Engineer: A valine on one of the target's strands lies at the heart of this site, touched by all three CDR loops of our starting nanobody. The target is a bacterial DUF2442 domain-containing protein.

Target sequence: MLKVKKVQPNRNLTLNVELSDGRVGAFDMKPFVNKGVFVVLHDYDNFKKVRPFLSGVVWDNGADLSADTISCGLLSPNFKHSQDRVTKF

Starting nanobody: QVQLQESGGGLVQAGGSLRLSCAASGRTISTYFMGWFRQAPGKEREFVAAVWPNGDVTYYADSVKGRFTISRDNAKNTVFLQMNSLKPEDTAVYYCAGGLYVNLLRPGEGWDYWGKGTQVTVSS

This is the structural model for those sequences.
Amino acid sequence: MLKVKKVQPNRNLTLNVELSDGRVGAFDMKPFVNKGVFVVLHDYDNFKKVRPFLSGVVWDNGADLSADTISCGLLSPNFKHSQDRVTKF
Amino acid sequence: QVQLQESGGGLVQAGGSLRLSCAASGRTISTYFMGWFRQAPGKEREFVAAVWPNGDVTYYADSVKGRFTISRDNAKNTVFLQMNSLKPEDTAVYYCAGGLYVNLLRPGEGWDYWGKGTQVTVSS
């Protein structure tokens, strides 16, 4: 089962993450922070309070993301395969 | 794109130390995951160390833990590898590598940018 092993917030609304399968990369939260429970994460004092939880991550306010969502949105080498940037999420 | 240039290699006696530098140009690497690999003659390229963009999460191959230290100075757009207690088995070409995405278990995945390498030779 894929899980988030380490997570670190950045001030530019990205997360640096290590996944259990050896992948390490940045995840862009900008598409998420205008929606629902994630809106308060625009404030870095809220955004910085993130930790691994179950297979994904959770913030102190109870918002969460699954490991699968994070893995789909990693800023990744998809552009090396003639695909657009990882913004498809 | 990013161009990486290693320096600081050379000949050193066993037990000695070297400090490798990797200067990046073309683009700032402050958001990149960076690392070092090495390749000895007749062997496959192997992972040595990696560091997160802000410098505080690091990884090391078991063969170098406690002897090597990776670090970075984002203001100088540079990555370092401090190599202490060198052994003849550390003799290799050392490569700087990086990207916005890397794979620690499958070095052929991610690691978009590579330097040309610097030779380290450790004599007994």

Analyst: That is target Val24, with numbering sequential along each chain. Every structure and binding effect here is a prediction, and none is an experimental result. Each variant is compared with the baseline, the best design so far.

Engineer: What about binder Leu100 to Gly with Leu104 to Thr, both in CDR3? Leu100 grazes the target around Gly25, while Leu104 packs on target Val24 and pairs its backbone with Gly22.

Analyst: The variant ranks lower. Thr104 adds a hydrogen bond to Gly22 but leaves Val24, and Gly100 only brushes Gly25. Lost hydrophobic cover or a floppier loop could be responsible.

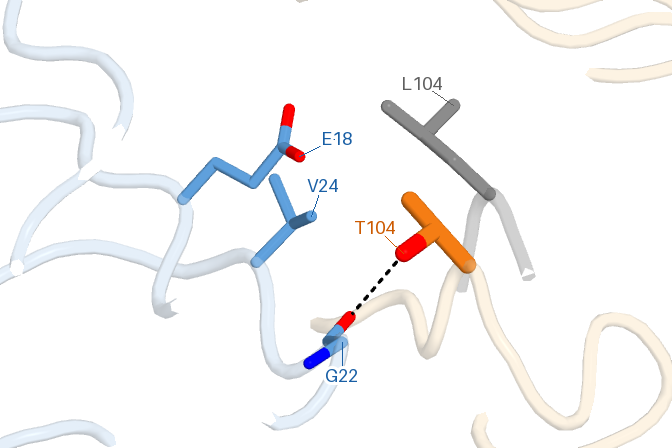
Leu104 to Thr beside target Glu18, Gly22 and Val24, with the old side chain gray, the new one orange and target residues blue. These views use one predicted model apiece and draw its polar contacts as dashes; the text goes by what most predictions agree on, which may be fewer bonds.

Engineer: And Trp52 to Phe in CDR2? The tryptophan spans target Lys6, Gln8, Asn16, Val17 and Val24.

Analyst: It scores below the baseline. Phe52 loses Lys6 and Val17, so a single ring seems too small to bridge these neighboring strands.

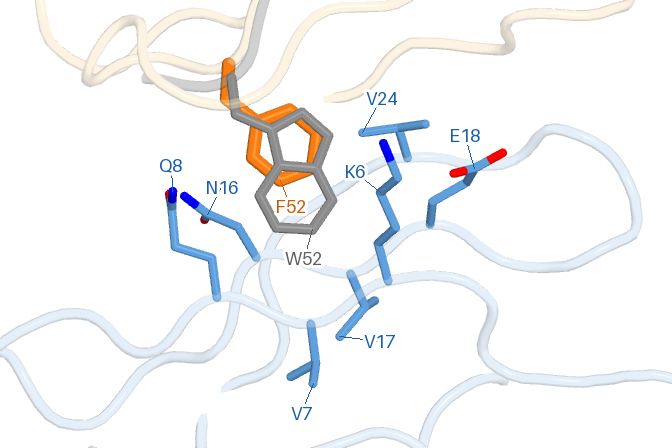
Trp52 to Phe with target Lys6, Gln8, Asn16, Val17 and Val24.

Engineer: In CDR1, Phe33 rests on target Asn16, Val24 and Gly25. How does Phe33 to Met fare?

Analyst: It underperforms in silico. Met33 retains only Val24, and the CDR3 contacts rearrange. Glycine leaves the strand's backbone exposed, which probably suits a flat ring better than a flexible chain.

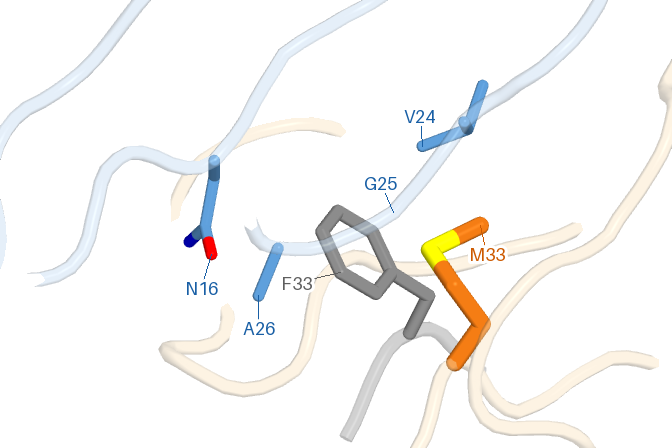
Phe33 to Met with target Asn16, Val24 and Gly25.

Engineer: What does Leu104 to Trp do, given that the leucine covers target Val24?

Analyst: By the model, that variant is less likely to bind. Trp104 keeps the backbone bond but packs on Gly22 instead. Like threonine, it leaves Val24, suggesting that leucine's shape fits this spot.

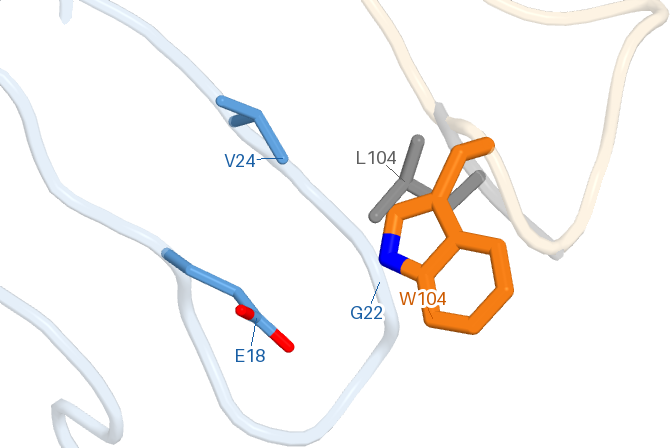
Leu104 to Trp with target Glu18, Gly22 and Val24.

Engineer: Take Phe33 to Leu with Leu105 to Ile. Phe33 lies across target Asn16, Val24 and Gly25, and Leu105 touches Gly22.

Analyst: Together they rank lower. Ile105 additionally reaches target Asp21, while Leu33 holds only Val24. The echo of methionine points toward the missing ring, though neither mutation is isolated.

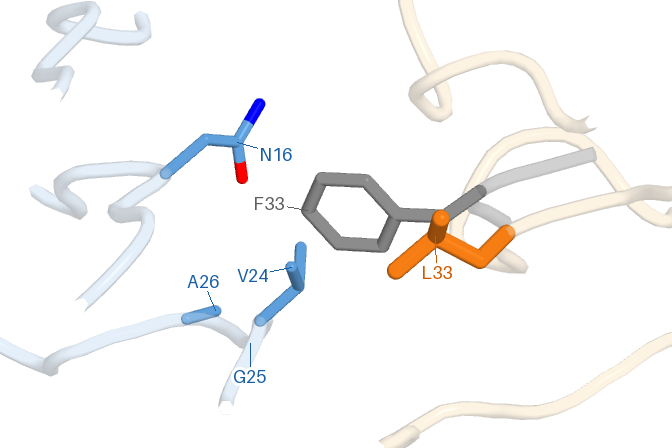
Phe33 to Leu with target Asn16, Val24 and Gly25.

Engineer: Binder Pro53 packs against target Asn16. What happens with Pro53 to Arg?

Analyst: It scores far below the baseline, although Arg53 hydrogen-bonds to Asn16. Proline's compact ring may both fit here and shape the CDR2 turn, roles a long, charged side chain would fill poorly.

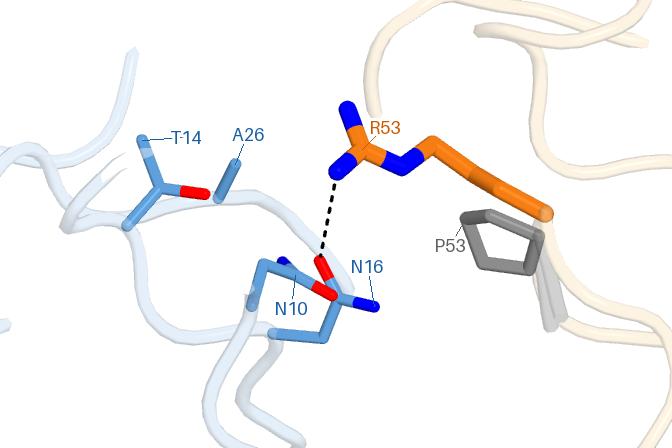
Pro53 to Arg with target Asn10, Thr14 and Asn16.

Engineer: How about Asn103 to Tyr? The asparagine only skims target Asp21, Gly22 and Arg23.

Analyst: The variant ranks lower. Tyr103 bonds to the Asp21 backbone and packs on Gly22 and Arg23, while binder Tyr101 loses target Ser76. With so much gained, the contacts don't readily explain the result.

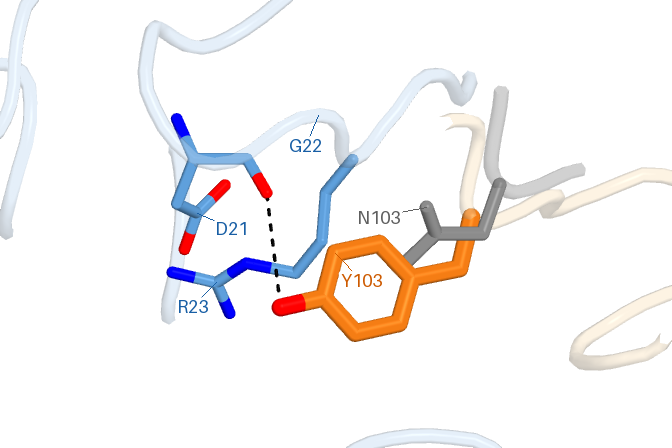
Asn103 to Tyr with target Asp21, Gly22 and Arg23.

Engineer: Consider Leu105 to Tyr with Asp112 to Glu. Leu105 sits on target Gly22, and Asp112 hardly reaches Pro77.

Analyst: That scores about level with the baseline, which stays. Tyr105 adds target Asp21, and Glu112 finds no lasting partner. Both may be tolerant edge positions, unless their effects cancel.

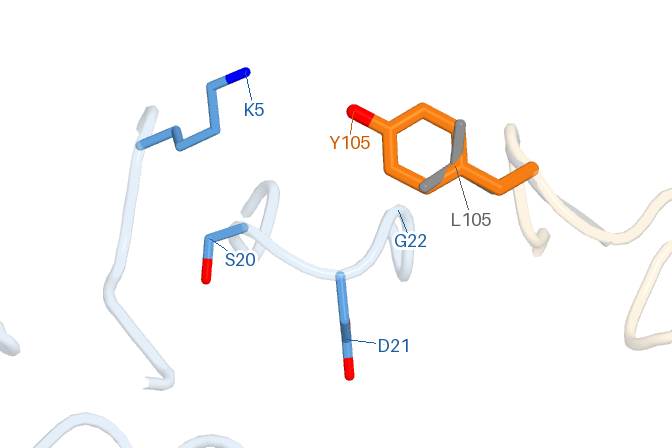
Leu105 to Tyr with target Ser20, Asp21 and Gly22.

Engineer: Binder Tyr101 leans on target Arg23, Leu74, Ser76 and Pro77. What about Tyr101 to His?

Analyst: The model makes it less likely to bind. His101 keeps Arg23 and Leu74 but lets go of Ser76 and Pro77. It appears to give up tyrosine's reach without gaining anything in exchange.

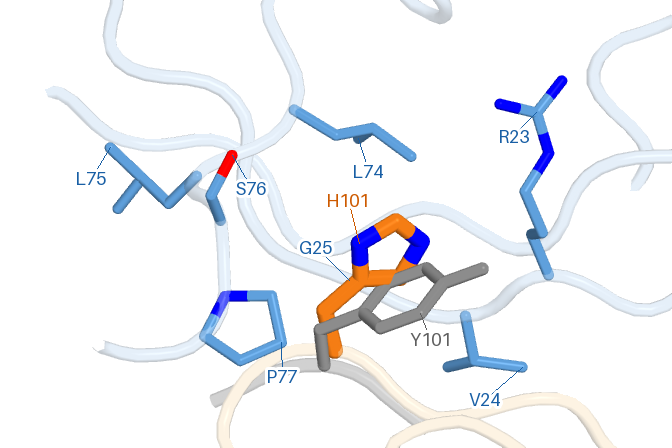
Tyr101 to His with target Arg23, Leu74, Ser76 and Pro77.

Engineer: And Phe33 to Met with Pro53 to His? Both original residues touch target Asn16, and Phe33 also covers Val24 and Gly25.

Analyst: The pair ranks far lower, and the model cannot place the nanobody reliably. Methionine alone costs less, so replacing the proline probably compounds the damage.

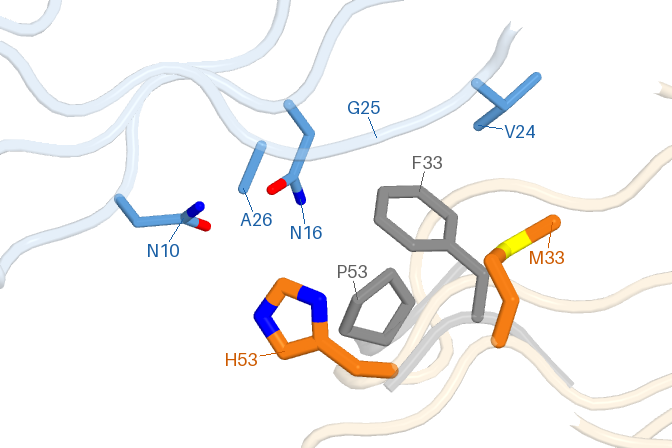
Phe33 to Met and Pro53 to His with target Asn16, Val24 and Gly25.

Engineer: What of Leu100 to Ile with Asp112 to Glu? Leu100 lightly touches target Val24, Gly25, Ala26 and Leu75, and Asp112 grazes Pro77.

Analyst: This variant outperforms the baseline in silico, so both mutations carry forward. Ile100 still makes only light contact and Glu112 none consistently, leaving the gain unexplained. Isoleucine's branching might favor an extended backbone, but neither mutation can take sole credit.

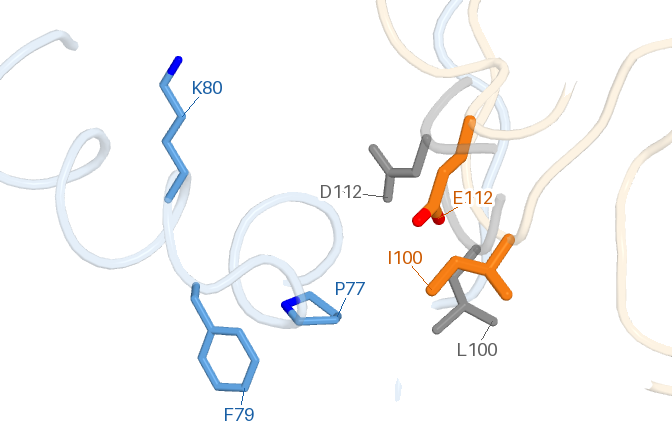
Leu100 to Ile and Asp112 to Glu, with target Pro77, Phe79 and Lys80.

Engineer: In this baseline, Tyr101 packs on target Arg23. What does Tyr101 to Thr give?

Analyst: It ranks higher and becomes the baseline. Thr101 packs on target Gly25 and Leu74 and hydrogen-bonds to the Leu75 backbone, while binder Ile100 gains Ala26. Unlike histidine, this short side chain makes new contacts, perhaps by letting CDR3 settle closer.

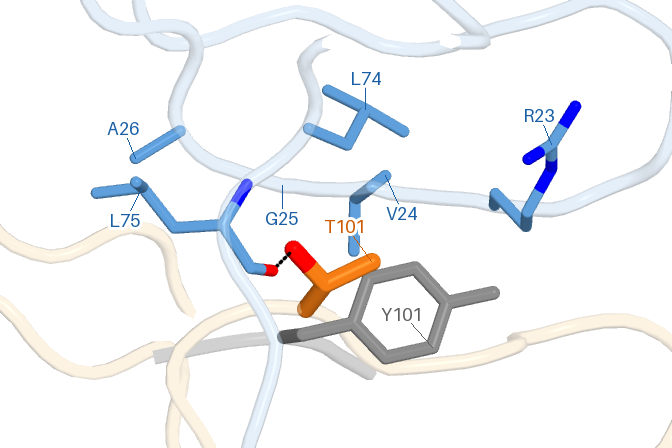
Tyr101 to Thr with target Arg23, Gly25, Leu74 and Leu75.

Engineer: Suppose we pair Thr101 to Gln with Glu112 to Leu. Thr101 holds target Gly25, Leu74 and Leu75, and Glu112 now packs on Pro77.

Analyst: The combination scores below the baseline. Gln101 keeps the Leu75 bond and adds Pro77, which Leu112 merely brushes, but Ile100 comes off target Ala26. The longer glutamine may nudge the loop outward, or the lost glutamate may matter.

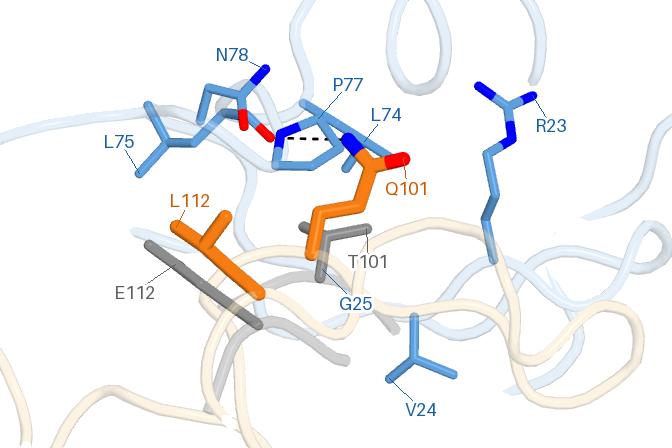
Thr101 to Gln and Glu112 to Leu with target Gly25, Leu74, Leu75 and Pro77.

Engineer: What about Phe33 to Asp, replacing the ring over target Asn16, Val24 and Gly25?

Analyst: By the model, it is much less likely to bind, and no dependable binding arrangement emerges. Aspartate likely gives up the packing while putting a charge against hydrophobic Val24.

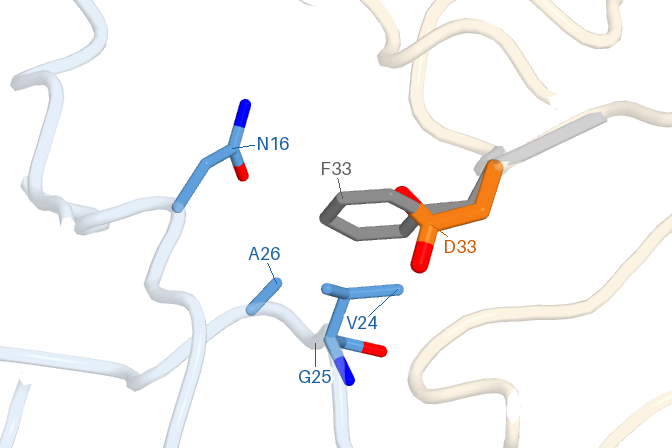
Phe33 to Asp, laid onto the earlier design's pose, with target Asn16, Val24 and Gly25.

Engineer: In CDR2, Val57 now makes only glancing contact with target Lys6 and Gln8. How does Val57 to Ile do?

Analyst: It scores above the baseline and is kept. Ile57 packs on Lys6, plausibly because its extra carbon reaches the hydrocarbon stem of the lysine.

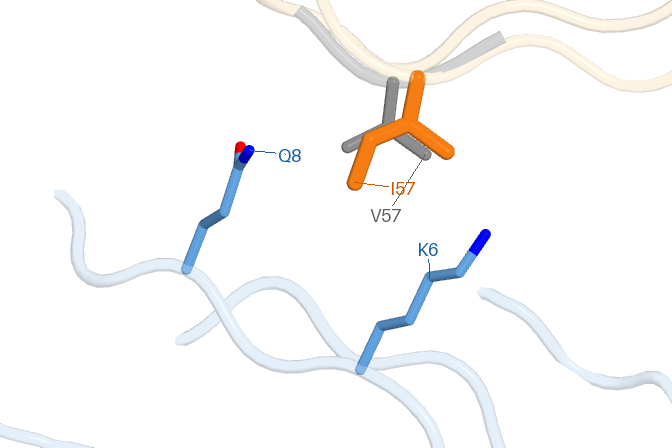
Val57 to Ile with target Lys6 and Gln8.

Engineer: And Ile57 to Phe with Ile100 to Val? Ile57 rests on target Lys6. Ile100 now packs on Ala26, Leu75 and Ser76 and pairs its backbone with Ala26.

Analyst: The variant underperforms in silico. Phe57 still meets Lys6, and Val100 keeps the backbone bond but packs only on Leu75. Valine may be too short, though the phenylalanine could also contribute.

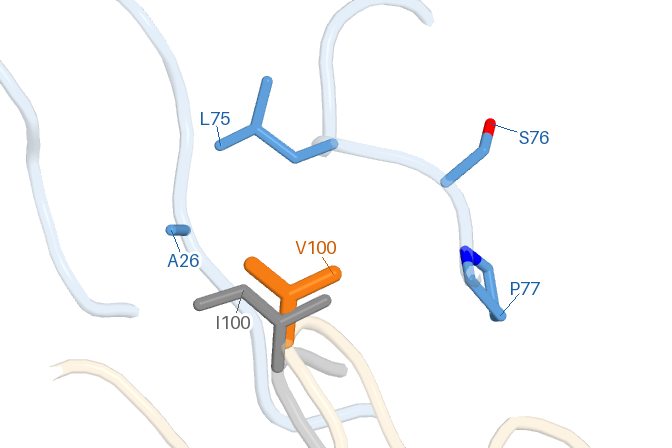
Ile100 to Val with target Ala26, Leu75 and Ser76.

Engineer: Take Phe33 to Tyr with Tyr59 to Trp. Phe33 covers target Asn16, Val24 and Gly25, while Tyr59 hydrogen-bonds to Glu18 and packs on it and Val24.

Analyst: That ranks far lower. Trp59 keeps those contacts, and Tyr33 bonds to the Gly25 backbone but loses Asn16. Binder Pro53 also leaves Asn16, Trp52 leaves Glu18, and Ile100 loses its Ala26 bond. Either larger ring might be shifting the interface.

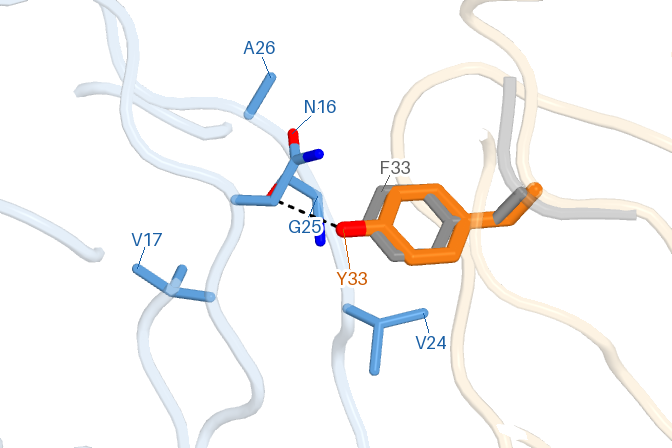
Phe33 to Tyr with target Asn16, Val24 and Gly25.

Engineer: What about Trp52 to Tyr? In this baseline, the tryptophan covers target Lys6, Gln8, Asn16, Val17 and Glu18.

Analyst: It scores far below the baseline. Tyr52 touches Gln8, Asn16 and Val24, just as phenylalanine does. Binder Pro53 and Ile57 lose their packing, and Ile100 its Ala26 bond, so the broad indole probably helps seat the surrounding loops too.

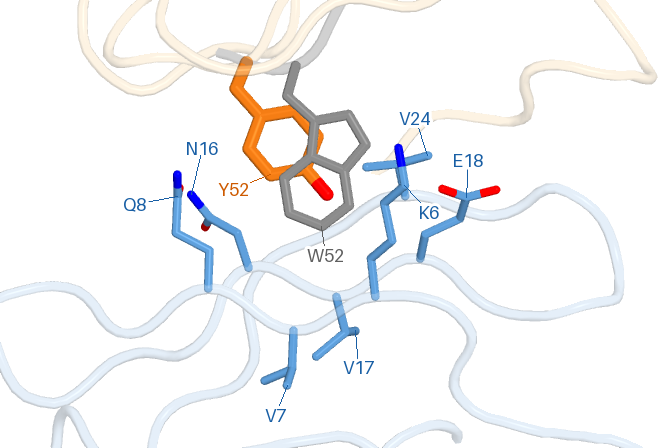
Trp52 to Tyr with target Lys6, Gln8, Asn16, Val17, Glu18 and Val24.

Engineer: Which design comes out on top overall?

Analyst: The one carrying Val57 to Ile, Leu100 to Ile, Tyr101 to Thr and Asp112 to Glu. It ranks far higher than the start, and its predicted interface is confident.

Final nanobody: QVQLQESGGGLVQAGGSLRLSCAASGRTISTYFMGWFRQAPGKEREFVAAVWPNGDITYYADSVKGRFTISRDNAKNTVFLQMNSLKPEDTAVYYCAGGITVNLLRPGEGWEYWGKGTQVTVSS

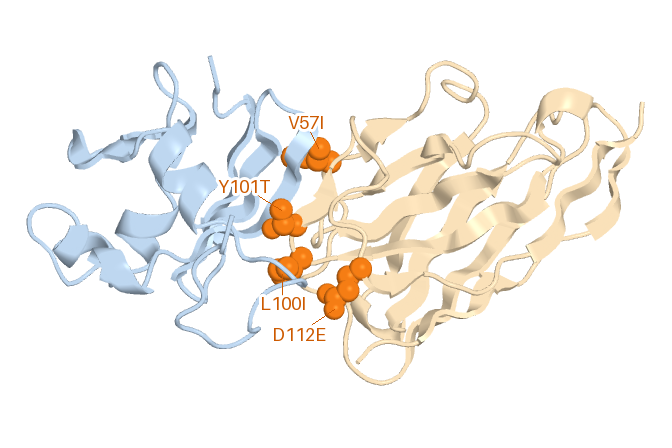
The whole final complex, with the target pale blue, the binder pale orange and side chains that differ from the start as orange spheres.

Engineer: So what does this target want from a binder?

Analyst: The predictions favor closely fitted cover over its strands. That means binder Phe33 on target Asn16, Val24 and Gly25, Trp52 spanning Lys6 to Glu18 across the sheet, Pro53 against Asn16, Ile57 on Lys6 and Leu104 on Val24. Binder Asn54 and Tyr59 supply hydrogen bonds to target Gln8 and Glu18.

In CDR3, the backbones of Ile100, Val102 and Leu104 pair with target Ala26, Val24 and Gly22. A short, polar Thr101 is favored beside target Leu74 and Leu75, while binder position 105 looks more forgiving.

The predictions argue against smaller rings at binder position 52, nonaromatic or charged residues at 33, replacing Pro53, and bulky rings at 103 or 104. An added hydrogen bond is no guarantee either, since several variants gain one and still rank lower.